The target is a DUF5666 domain-containing protein from Hyphomicrobiales, and the sequence used may represent just one domain of it.

Target sequence: MTRHVLAALAALTAVAAATPSQAADRVRRECDASGVADISMSARWEKRGDRRKFSTEFEAAPGGAFSEGDRIVIRVEGVNVGGVRLETVLGGDLVGDLNLDTRPQEDAKPFPSDFPAVGRGARVEVLRRGEAVLSCKLR

The site lay mostly on strands and was rich in acidic side chains: Glu30, Asp32, Asp38, Glu57, Glu59, Asp93 and Asp97. Among them were Ser42, Ala43, Arg44 and Ser55, while loops contributed Ala61, Leu90 and Gly91. The binder was a 115-residue nanobody, numbered here sequentially rather than by an antibody scheme.

Starting nanobody: QVQLVESGGALVQPGGSLRLSCAASGFISDVRRRRWYRQAPGKEREWVAGMRRITRRKSYEDSVKGRFTISRDDARNTVYLQMNSLKPEDTAVYYCNVKRFGYYWGQGTQVTVSS

Folding the sequences together gives this model.
């Protein structure tokens, strides 16, 4: 497993105008919601230095209003920030994960250019066919 | 954030019963689905049973349906797996799981069914 720890930047030249910091402060905000149709969501915003990550996880019970292949859209502060199609996982649940990263790896995608600023209380919504089915506010 | 501790695994004879416990702590465990998995030696981990938080709907892998029952004690934030009519094929380490920006697993509890 590759560690994500930045190498110490102690190798700066003697003429550097600024001393490197040990680490940038990390901001993490999260929220969760559940619905009566046996659905749930979680969202997480992270920022550390220049690196930003945003994740939304959505799950639905099978046999209800949702089916494999259904598209959900994630909206942050009124802005559509991406969509995913639901996939069936072991146990039969339907899941859809949206992962945004300024340095995408594997299944992550880059941020859309109009991704809104995220402060405390930012609203995250999951939409199906244009209708919000779950919402929570990042804390 | 989430801490999961399984207990109750033991050595039992075929036909016997055991009850496993998964104690969960942490703020978010009450709003998330809980699942039981198991892993036999040399095999991939497989899903066994789950329960939804809101509806408390229960679901089971076909080979355990009718023999295993999942239940929850909200006051103790604990999920149980009652295992009846145990078979040698049920021998495995049993894990409790929750998914929230990754998978969180307990350490597992060994169940051995041997004649």
């Amino acid at each position: 497993m590759t560690r994500h720890v930045l190498a110490a930047l102690a190798a700066l030249t003697a003429v550097a105008a600024a001393t490197p910091s040990q680490a940038a402060d990390r901001v993490r905000r999260e929220c969760d919601a559940s619905g009566v149709a046996d659905i749930s969501m979680s969202a997480r915003w992270e920022k550390r230095g220049d690196r930003r990550k945003f994740s939304t996880e959505f799950e639905a019970a099978p046999g209800g209003a949702f089916s494999e292949g259904d598209r959900i859209v994630i909206r942050v502060e009124g802005v559509n920030v991406g969509g995913v199609r639901l996939e069936t996982v072991l146990g039969g649940d339907l899941v859809g994960d949206l992962n945004l990263d300024t340095r995408p790896q594997e299944d992550a995608k880059p941020f859309p250019s109009d991704f809104p600023a995220v402060g405390r209380g930012a609203r995250v919504e999951v939409l199906r066919r244009g209708e919000a089915v779950l919402s929570c506010k990042l804390r | 954030q989430v801490q999961l501790v399984e207990s109750g695994g033991a050595l039992v004879q075929p036909g016997g019963s055991l009850r496993l416990s998964c104690a969960a702590s942490g703020f978010i465990s009450d709003v998330r689905r809980r699942r039981w998995y198991r892993q036999a030696p040399g095999k991939e981990r497989e899903w066994v049973a789950g329960m939804r938080r809101i509806t408390r709907r229960k679901s089971y892998e076909d080979s355990v349906k009718g023999r295993f029952t999942i239940s929850r004690d909200d006051a103790r934030n604990t999920v149980y797996l009652q295992m009846n009519s145990l078979k040698p094929e049920d021998t495995a380490v049993y894990y409790c799981n929750v998914k929230r920006f990754g998978y969180y697993w307990g350490q597992g509890t060994q169940v051995t069914v041997s004649s």

All the structures and binding effects described here came from computation, not measurement. Substitutions always refer to the nanobody, and the starting sequence served as the first best design so far.

In silico, the affinity of the Arg52Gly/Phe101Ile mutant fell far below that of the best design so far. Arg52, in CDR2, had formed salt bridges with the target's Asp38 and Asp93. Phe101, in CDR3, had lain against the target's Ser42, Ala43, Arg44, Ser55 and Glu57. The mutant could not be placed reliably, and losing either the charge or the broad ring might have been responsible.

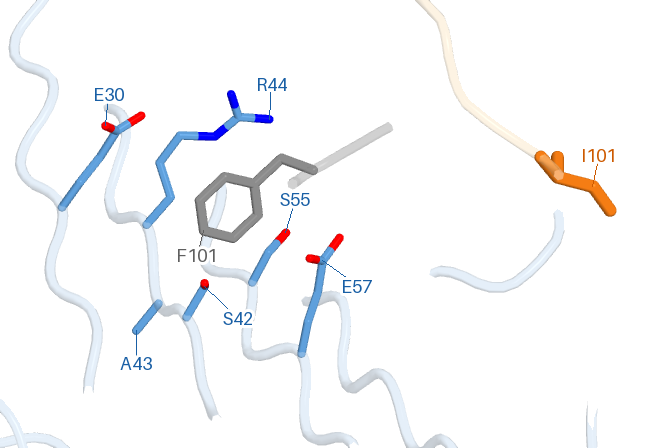
Phe101Ile overlaid on the earlier pose near the target's Ser42, Arg44 and Glu57, with the old side chain gray, the new one orange and target residues blue. The close-ups each come from a single predicted structure, whose polar contacts are dashed; the discussion ignores those that don't recur across predictions.

The Lys99Phe mutant was predicted to associate less readily than the best design so far. Lys99, in CDR3, had paired with the target's Glu57 and Asp97. No dependable pose emerged, but a neutral ring cannot form salt bridges, so this lone substitution suggested that the acidic pair favored a positive partner.

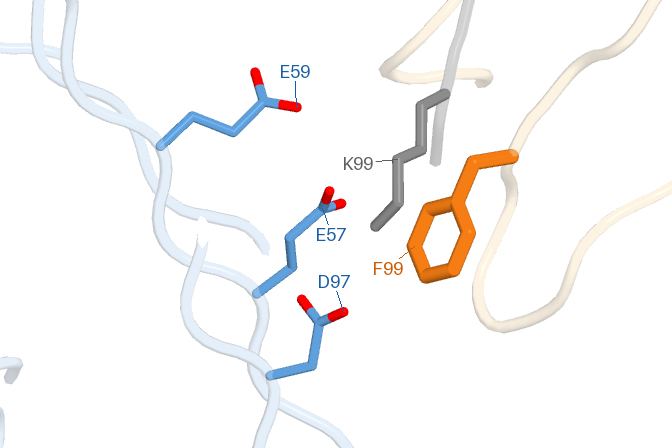
Lys99Phe with the target's Glu57, Glu59 and Asp97.

When Arg32Leu, Arg33Ser and Thr55Ser were introduced, the computed verdict was impaired binding. In CDR1, Arg32 had hydrogen-bonded to the target's Ser42, and Arg33 had formed salt bridges with its Glu59 and Asp93. Thr55, in CDR2, had hydrogen-bonded to the target's Asp38. The mutant's placement was uncertain, and the decline could not be assigned to any one substitution.

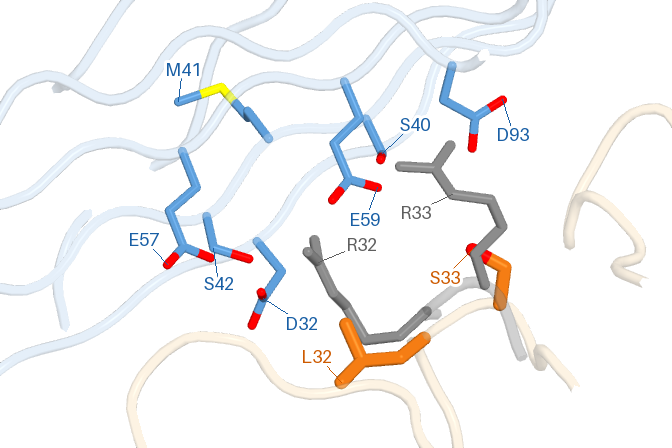
Arg33Ser and Arg32Leu overlaid on the earlier pose near the target's Ser42, Glu59 and Asp93.

Predicted binding by the Gly102Asp mutant trailed that of the best design so far. Gly102, in CDR3, had only grazed the target's Glu57, and the mutant gave no trustworthy pose. Aspartate may have been repelled by the acidic surface, or the loop may have needed glycine's backbone freedom.

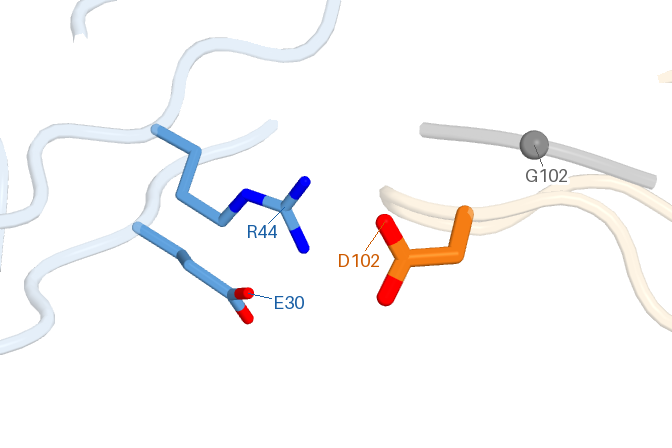
Gly102Asp overlaid on the earlier pose near the target's Glu30 and Arg44.

Together, Arg32Tyr, Arg33Ile and Lys99Glu lowered the predicted affinity. They removed the basic side chains that had reached the target's Ser42, Glu59, Asp93, Glu57 and Asp97, and no clear pose remained. Putting glutamate where lysine had met Glu57 and Asp97 plausibly turned attraction into repulsion, although that substitution was not isolated.

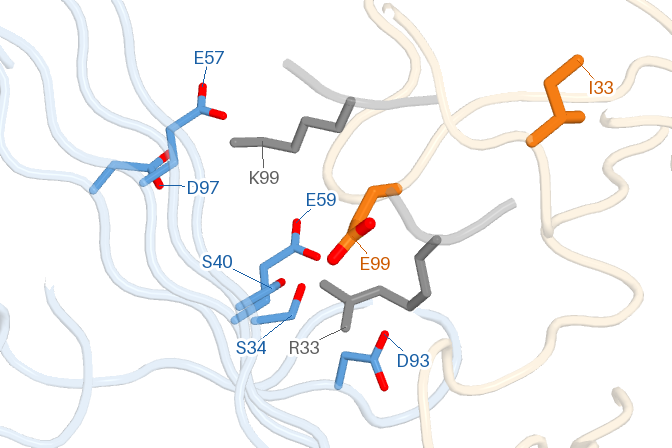
Lys99Glu and Arg33Ile overlaid on the earlier pose near the target's Glu57, Glu59, Asp93 and Asp97.

For the Arg32Lys/Arg33Tyr/Arg52Lys mutant, the modelled strength of binding stayed about the same, and the starting design was retained. Lys32 rested against the target's Glu59 instead of bonding to Ser42. Tyr33 replaced the salt bridges to Glu59 and Asp93 with packing and a hydrogen bond to Asp93. Lys52 kept the salt bridge to Asp38 and paired with Glu59 in place of Asp93. In this company, then, position 33 could do without a charge, and lysine could stand in at position 52.

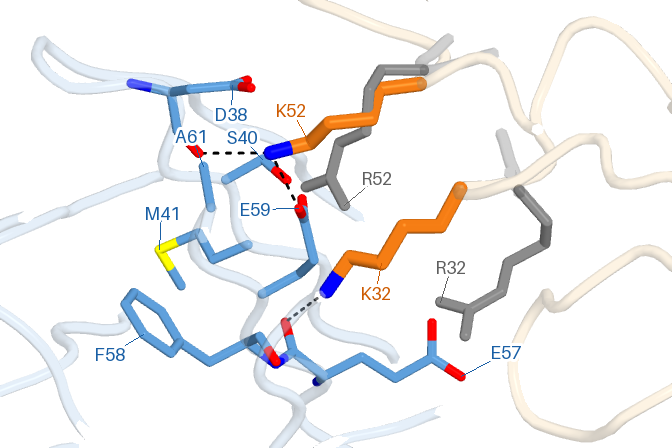
Arg52Lys and Arg32Lys near the target's Asp38, Glu57 and Glu59, with the old binder overlaid on the new pose.

The computed affinity of the Arg33Tyr/Arg52Tyr mutant declined steeply relative to the best design so far. Both arginines had formed salt bridges with the target's Asp93, with Arg33 also reaching Glu59 and Arg52 reaching Asp38. No reliable pose was found. Since Tyr33 had been tolerated alongside Lys52, suspicion fell on the loss of charge at position 52, though the two mutants also differed at position 32.

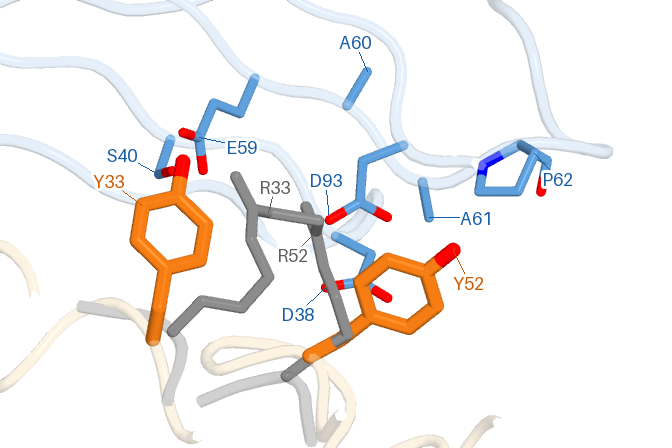
Arg52Tyr and Arg33Tyr overlaid on the earlier pose near the target's Asp38, Glu59 and Asp93.

With Arg35Tyr and Arg57Val, the nanobody was predicted to associate less readily than the best design so far. Arg35, in CDR1, had paired with the target's Glu59 and Asp93, and Arg57, in CDR2, with its Asp38. The binding geometry was unresolved, but neither replacement could form a salt bridge, so poorer charge matching was a reasonable explanation.

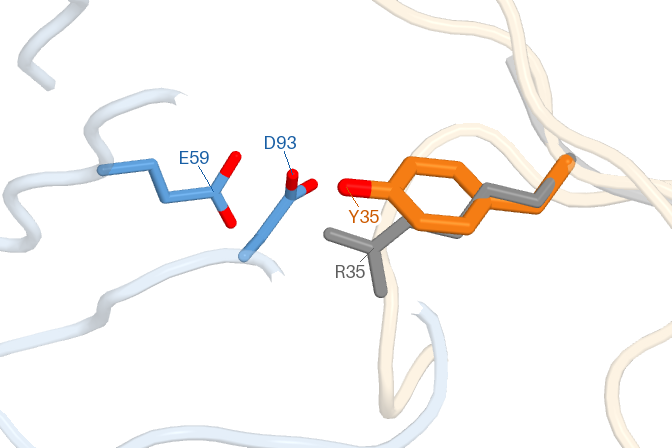
Arg35Tyr overlaid on the earlier pose near the target's Glu59 and Asp93.

Once Phe101Tyr was introduced, the prediction was for weaker binding. Phe101 had covered the target's patch around Ser42 and Ser55 while its backbone hydrogen-bonded to Glu57. Tyrosine adds only a hydroxyl, yet the mutant had no convincing pose. The patch may have lacked room or a bonding partner for that group.

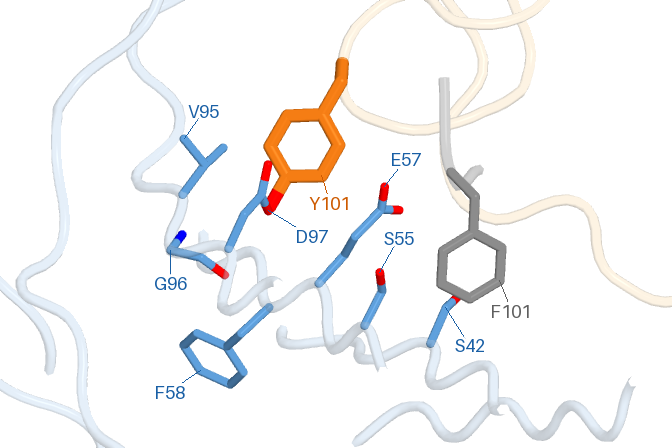
Phe101Tyr overlaid on the earlier pose near the target's Ser42, Ser55 and Glu57.

Modelled binding by the Arg52Tyr/Arg100His/Phe101Arg mutant lagged far behind that of the best design so far. Besides the salt bridges of Arg52 and the ring of Phe101, it gave up Arg100, the CDR3 partner of the target's Glu30 and Asp32. Histidine is shorter and mostly neutral, and the new Arg101 did not appear to compensate. Without a settled pose, these effects could not be separated.

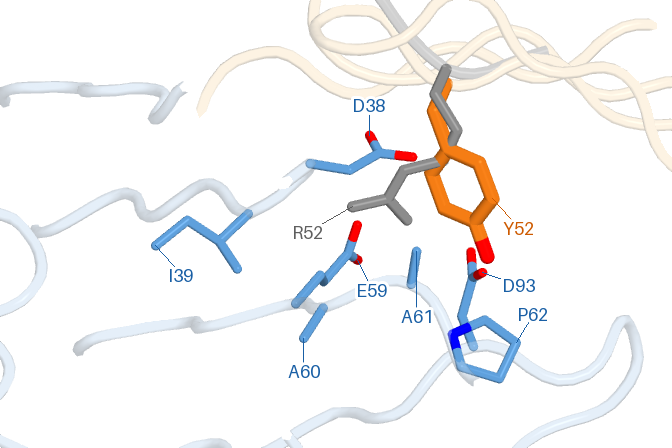
Arg52Tyr overlaid on the earlier pose near the target's Asp38, Glu59 and Asp93.

Phe101Trp alone sharply lowered the predicted affinity. A larger ring might have extended the packing against the target's Ser42, Ala43 and Arg44, but the mutant could not be positioned with confidence. Taken with the tyrosine result, this suggested that the patch selected for phenylalanine's size and shape, and that being aromatic was not enough.

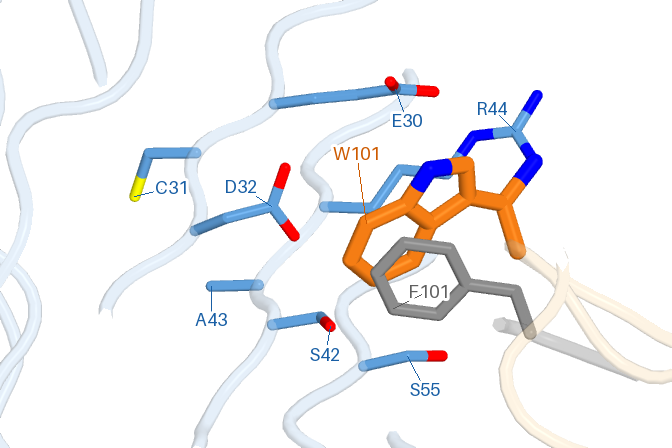
Phe101Trp with the target's Ser42, Ala43, Arg44 and Ser55.

For the Arg100Tyr/Phe101His mutant, the computed strength of binding shrank. Tyrosine could not reproduce the salt bridges to the target's Glu30 and Asp32, and histidine offered a smaller, more polar ring to the neighboring patch. The pose was again uncertain, and either substitution could have contributed.

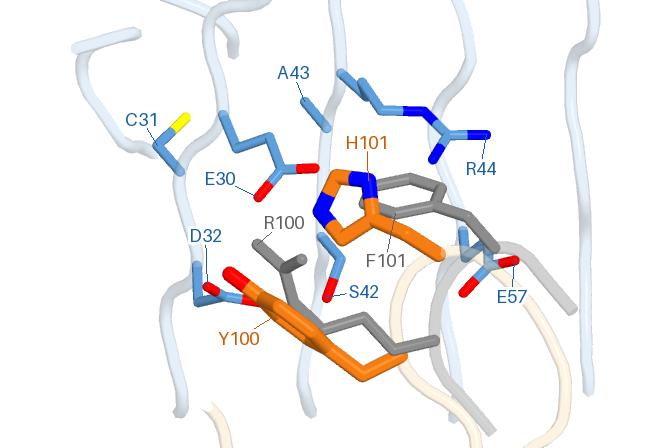
Phe101His and Arg100Tyr overlaid on the earlier pose near the target's Glu30, Asp32, Ser42 and Arg44.

In silico, the affinity of the Ile54Ala/Thr55Ser mutant improved over that of the best design so far, and both CDR2 substitutions were carried forward. Ile54 had leaned on the target's Ser34, whereas Ala54 sat against Asp38. Ser55 kept threonine's contacts with Asp38 and added a hydrogen bond involving the backbone. Elsewhere, Arg35 gained a hydrogen bond to the backbone of the target's Leu90 and Arg100 gained one to Ser42, while Val31 lost contact with the target's Asp32. The smaller side chains may have let the loop settle more snugly, though neither was tested alone.

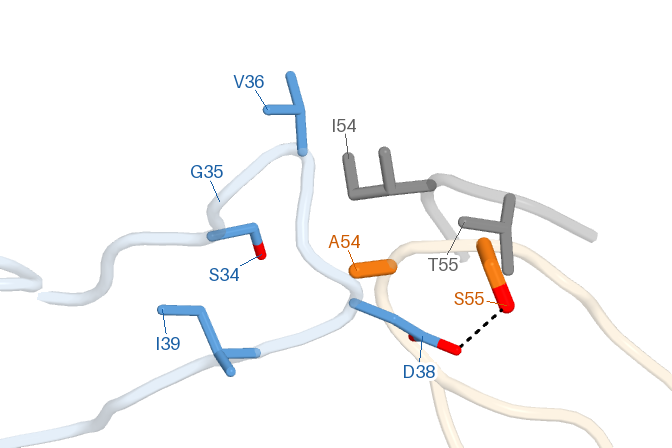
Ile54Ala and Thr55Ser with the target's Ser34, Val36 and Asp38.

The Arg53Gln/Lys99Tyr/Arg100His mutant was predicted to associate much less readily than this new best design so far, and it adopted a different pose. Arg53, in CDR2, had hydrogen-bonded to the target's Ser42, but Gln53 merely brushed Asp32 and Glu57. Tyr99 lay against the target's Asp97 without lysine's salt bridges, and His100 had only a glancing contact with Arg44 instead of pairing with Glu30 and Asp32. The combined loss of charge probably undid the original orientation.

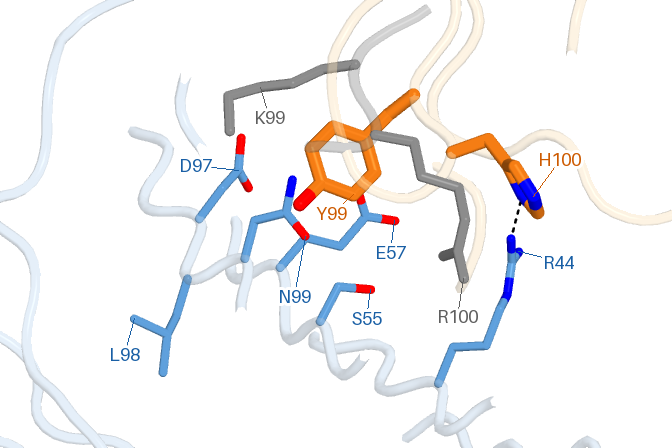
Lys99Tyr and Arg100His near the target's Arg44, Glu57 and Asp97, with the old binder overlaid on the new pose.

When Asp30Arg and Lys99Arg were introduced, the computed verdict was severe impairment. Locally, the contacts looked attractive. The nanobody's Asp30, in CDR1, had sat near the like charges of the target's Glu30 and Asp32, and Arg30 now paired with Asp32. Arg99 kept the salt bridge to Asp97 and switched from Glu57 to Glu59. However, the pose shifted: Arg35 and Arg52 lost their hydrogen bonds to the target's backbone, and Ala54 left Asp38. New salt bridges apparently did not repay a disturbed fit elsewhere.

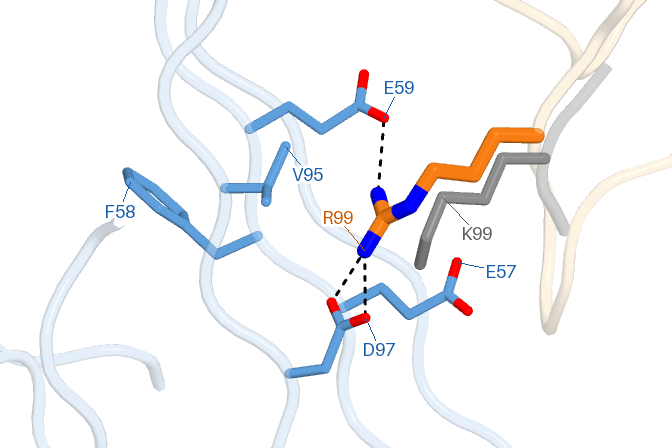
Lys99Arg with the target's Glu57, Glu59, Val95 and Asp97.

Predicted binding by the Arg32Leu mutant surpassed that of the best design so far, so leucine was kept. By this stage Arg32 had no persistent contact with the target, and Leu32 showed none in this comparison either, so the contacts did not explain the gain. The same substitution had been part of an earlier unfavorable trio, which shows how little a combined result says about each member.

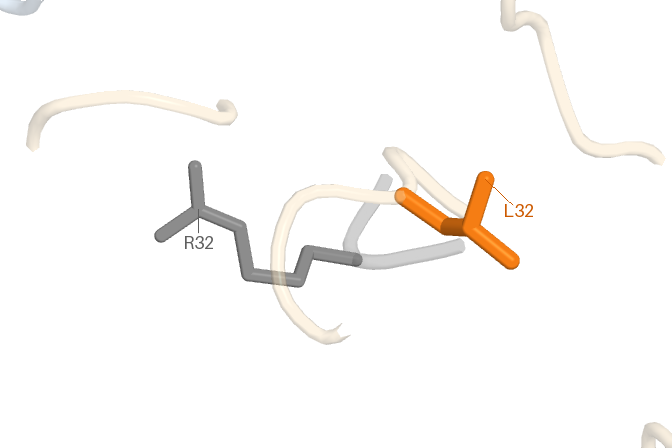
Arg32Leu, with the old binder overlaid on the new pose and no target residue near enough to draw.

Arg52Ser, Phe101Glu and Gly102Ser together greatly lowered the predicted affinity. Serine could not replace the salt bridges that Arg52 now made with the target's Asp38, Glu59 and Asp93. Glutamate put a negative charge where the ring had packed beside Glu57, while Gly102 had made little contact to lose. No credible pose emerged, and the result echoed the earlier mutant that altered both positions 52 and 101 alone.

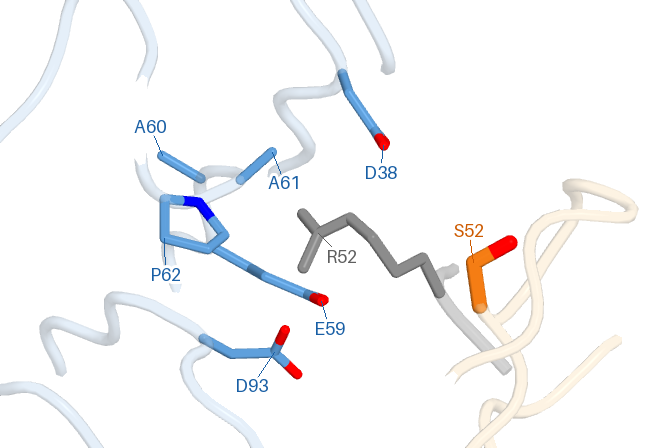
Arg52Ser overlaid on the earlier pose near the target's Asp38, Glu59 and Asp93.

For the Ile28Met/Asp30Lys/Arg33Ser mutant, the modelled strength of binding grew, and all three CDR1 substitutions were kept. Position 28 made no lasting contact before or after. Asp30 had by then made none either, and Lys30 lightly touched the target's Asp32 and Ser42. Ser33 replaced arginine's salt bridges to Glu59 and Asp93 with a hydrogen bond to Glu59. Arg35 gained a salt bridge to Glu59 as Arg52 lost its own, along with its hydrogen bond to the Asp38 backbone. Arg53 also bonded to the target's Ser34, and Lys99 packed against Glu57. Lys30 may have suited the acidic surroundings and Ser33 may have eased crowding among arginines, but neither effect was isolated.

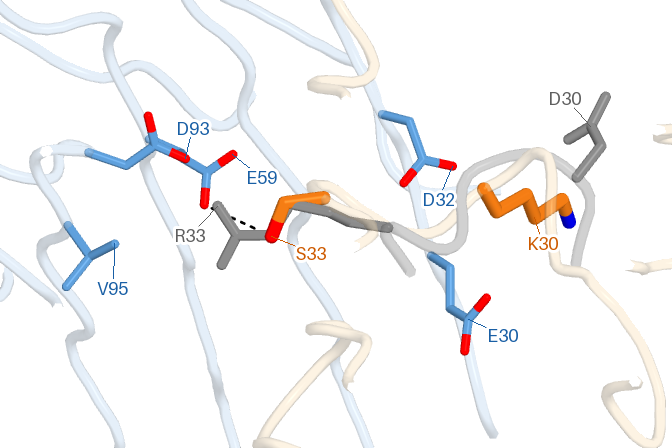
Arg33Ser and Asp30Lys with the target's Glu30, Asp32, Glu59 and Asp93.

That mutant was the best design overall, carrying Ile28Met, Asp30Lys, Arg32Leu, Arg33Ser, Ile54Ala and Thr55Ser. It was predicted to bind far better than the starting nanobody, with a confidently modelled interface. In the final model, Leu32 did pack against the target's Glu57, Phe58 and Glu59, a possible clue to its earlier benefit.

Final nanobody: QVQLVESGGALVQPGGSLRLSCAASGFMSKVLSRRWYRQAPGKEREWVAGMRRASRRKSYEDSVKGRFTISRDDARNTVYLQMNSLKPEDTAVYYCNVKRFGYYWGQGTQVTVSS

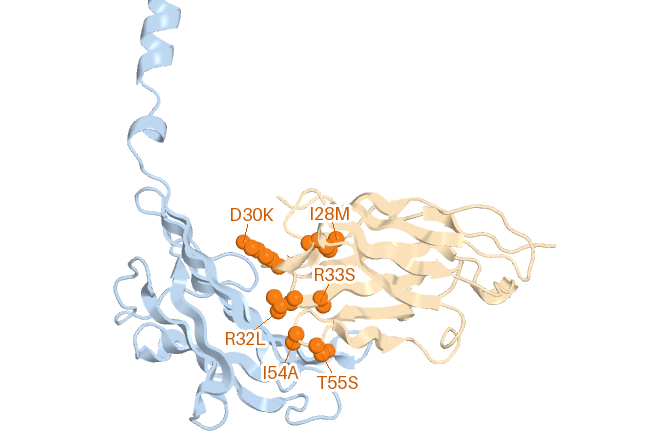
The whole final complex, with the target pale blue, the binder pale orange and side chains that differ from the start shown as orange spheres.

For this target, the predictions favored well-placed positive charges around a closely fitting ring. In the final nanobody, Arg35 met the target's Glu59 and Asp93, Arg52 met Asp38 and Asp93, Lys99 met Glu57 and Asp97, and Arg100 met Glu30 and Asp32. Arg53 added a salt bridge to Asp32 and nearby hydrogen bonds. Position 101 did best with phenylalanine, lying over the target's Ser42, Ala43, Arg44, Ser55 and Glu57. The framework residues Tyr37 and Trp47 packed against the target's Leu90 loop, though they were never varied.

Around that core, the predictions favored leucine at position 32 and, in the combinations tried, small side chains at 33, 54 and 55 and lysine at 30. They disfavored mutants that removed the charge at 52, 99 or 100, replaced Phe101 even with another aromatic residue, or put acidic side chains into CDR3. Extra positive charge was no guarantee of a predicted gain, and it seemed useful only when the rest of the interface stayed seated.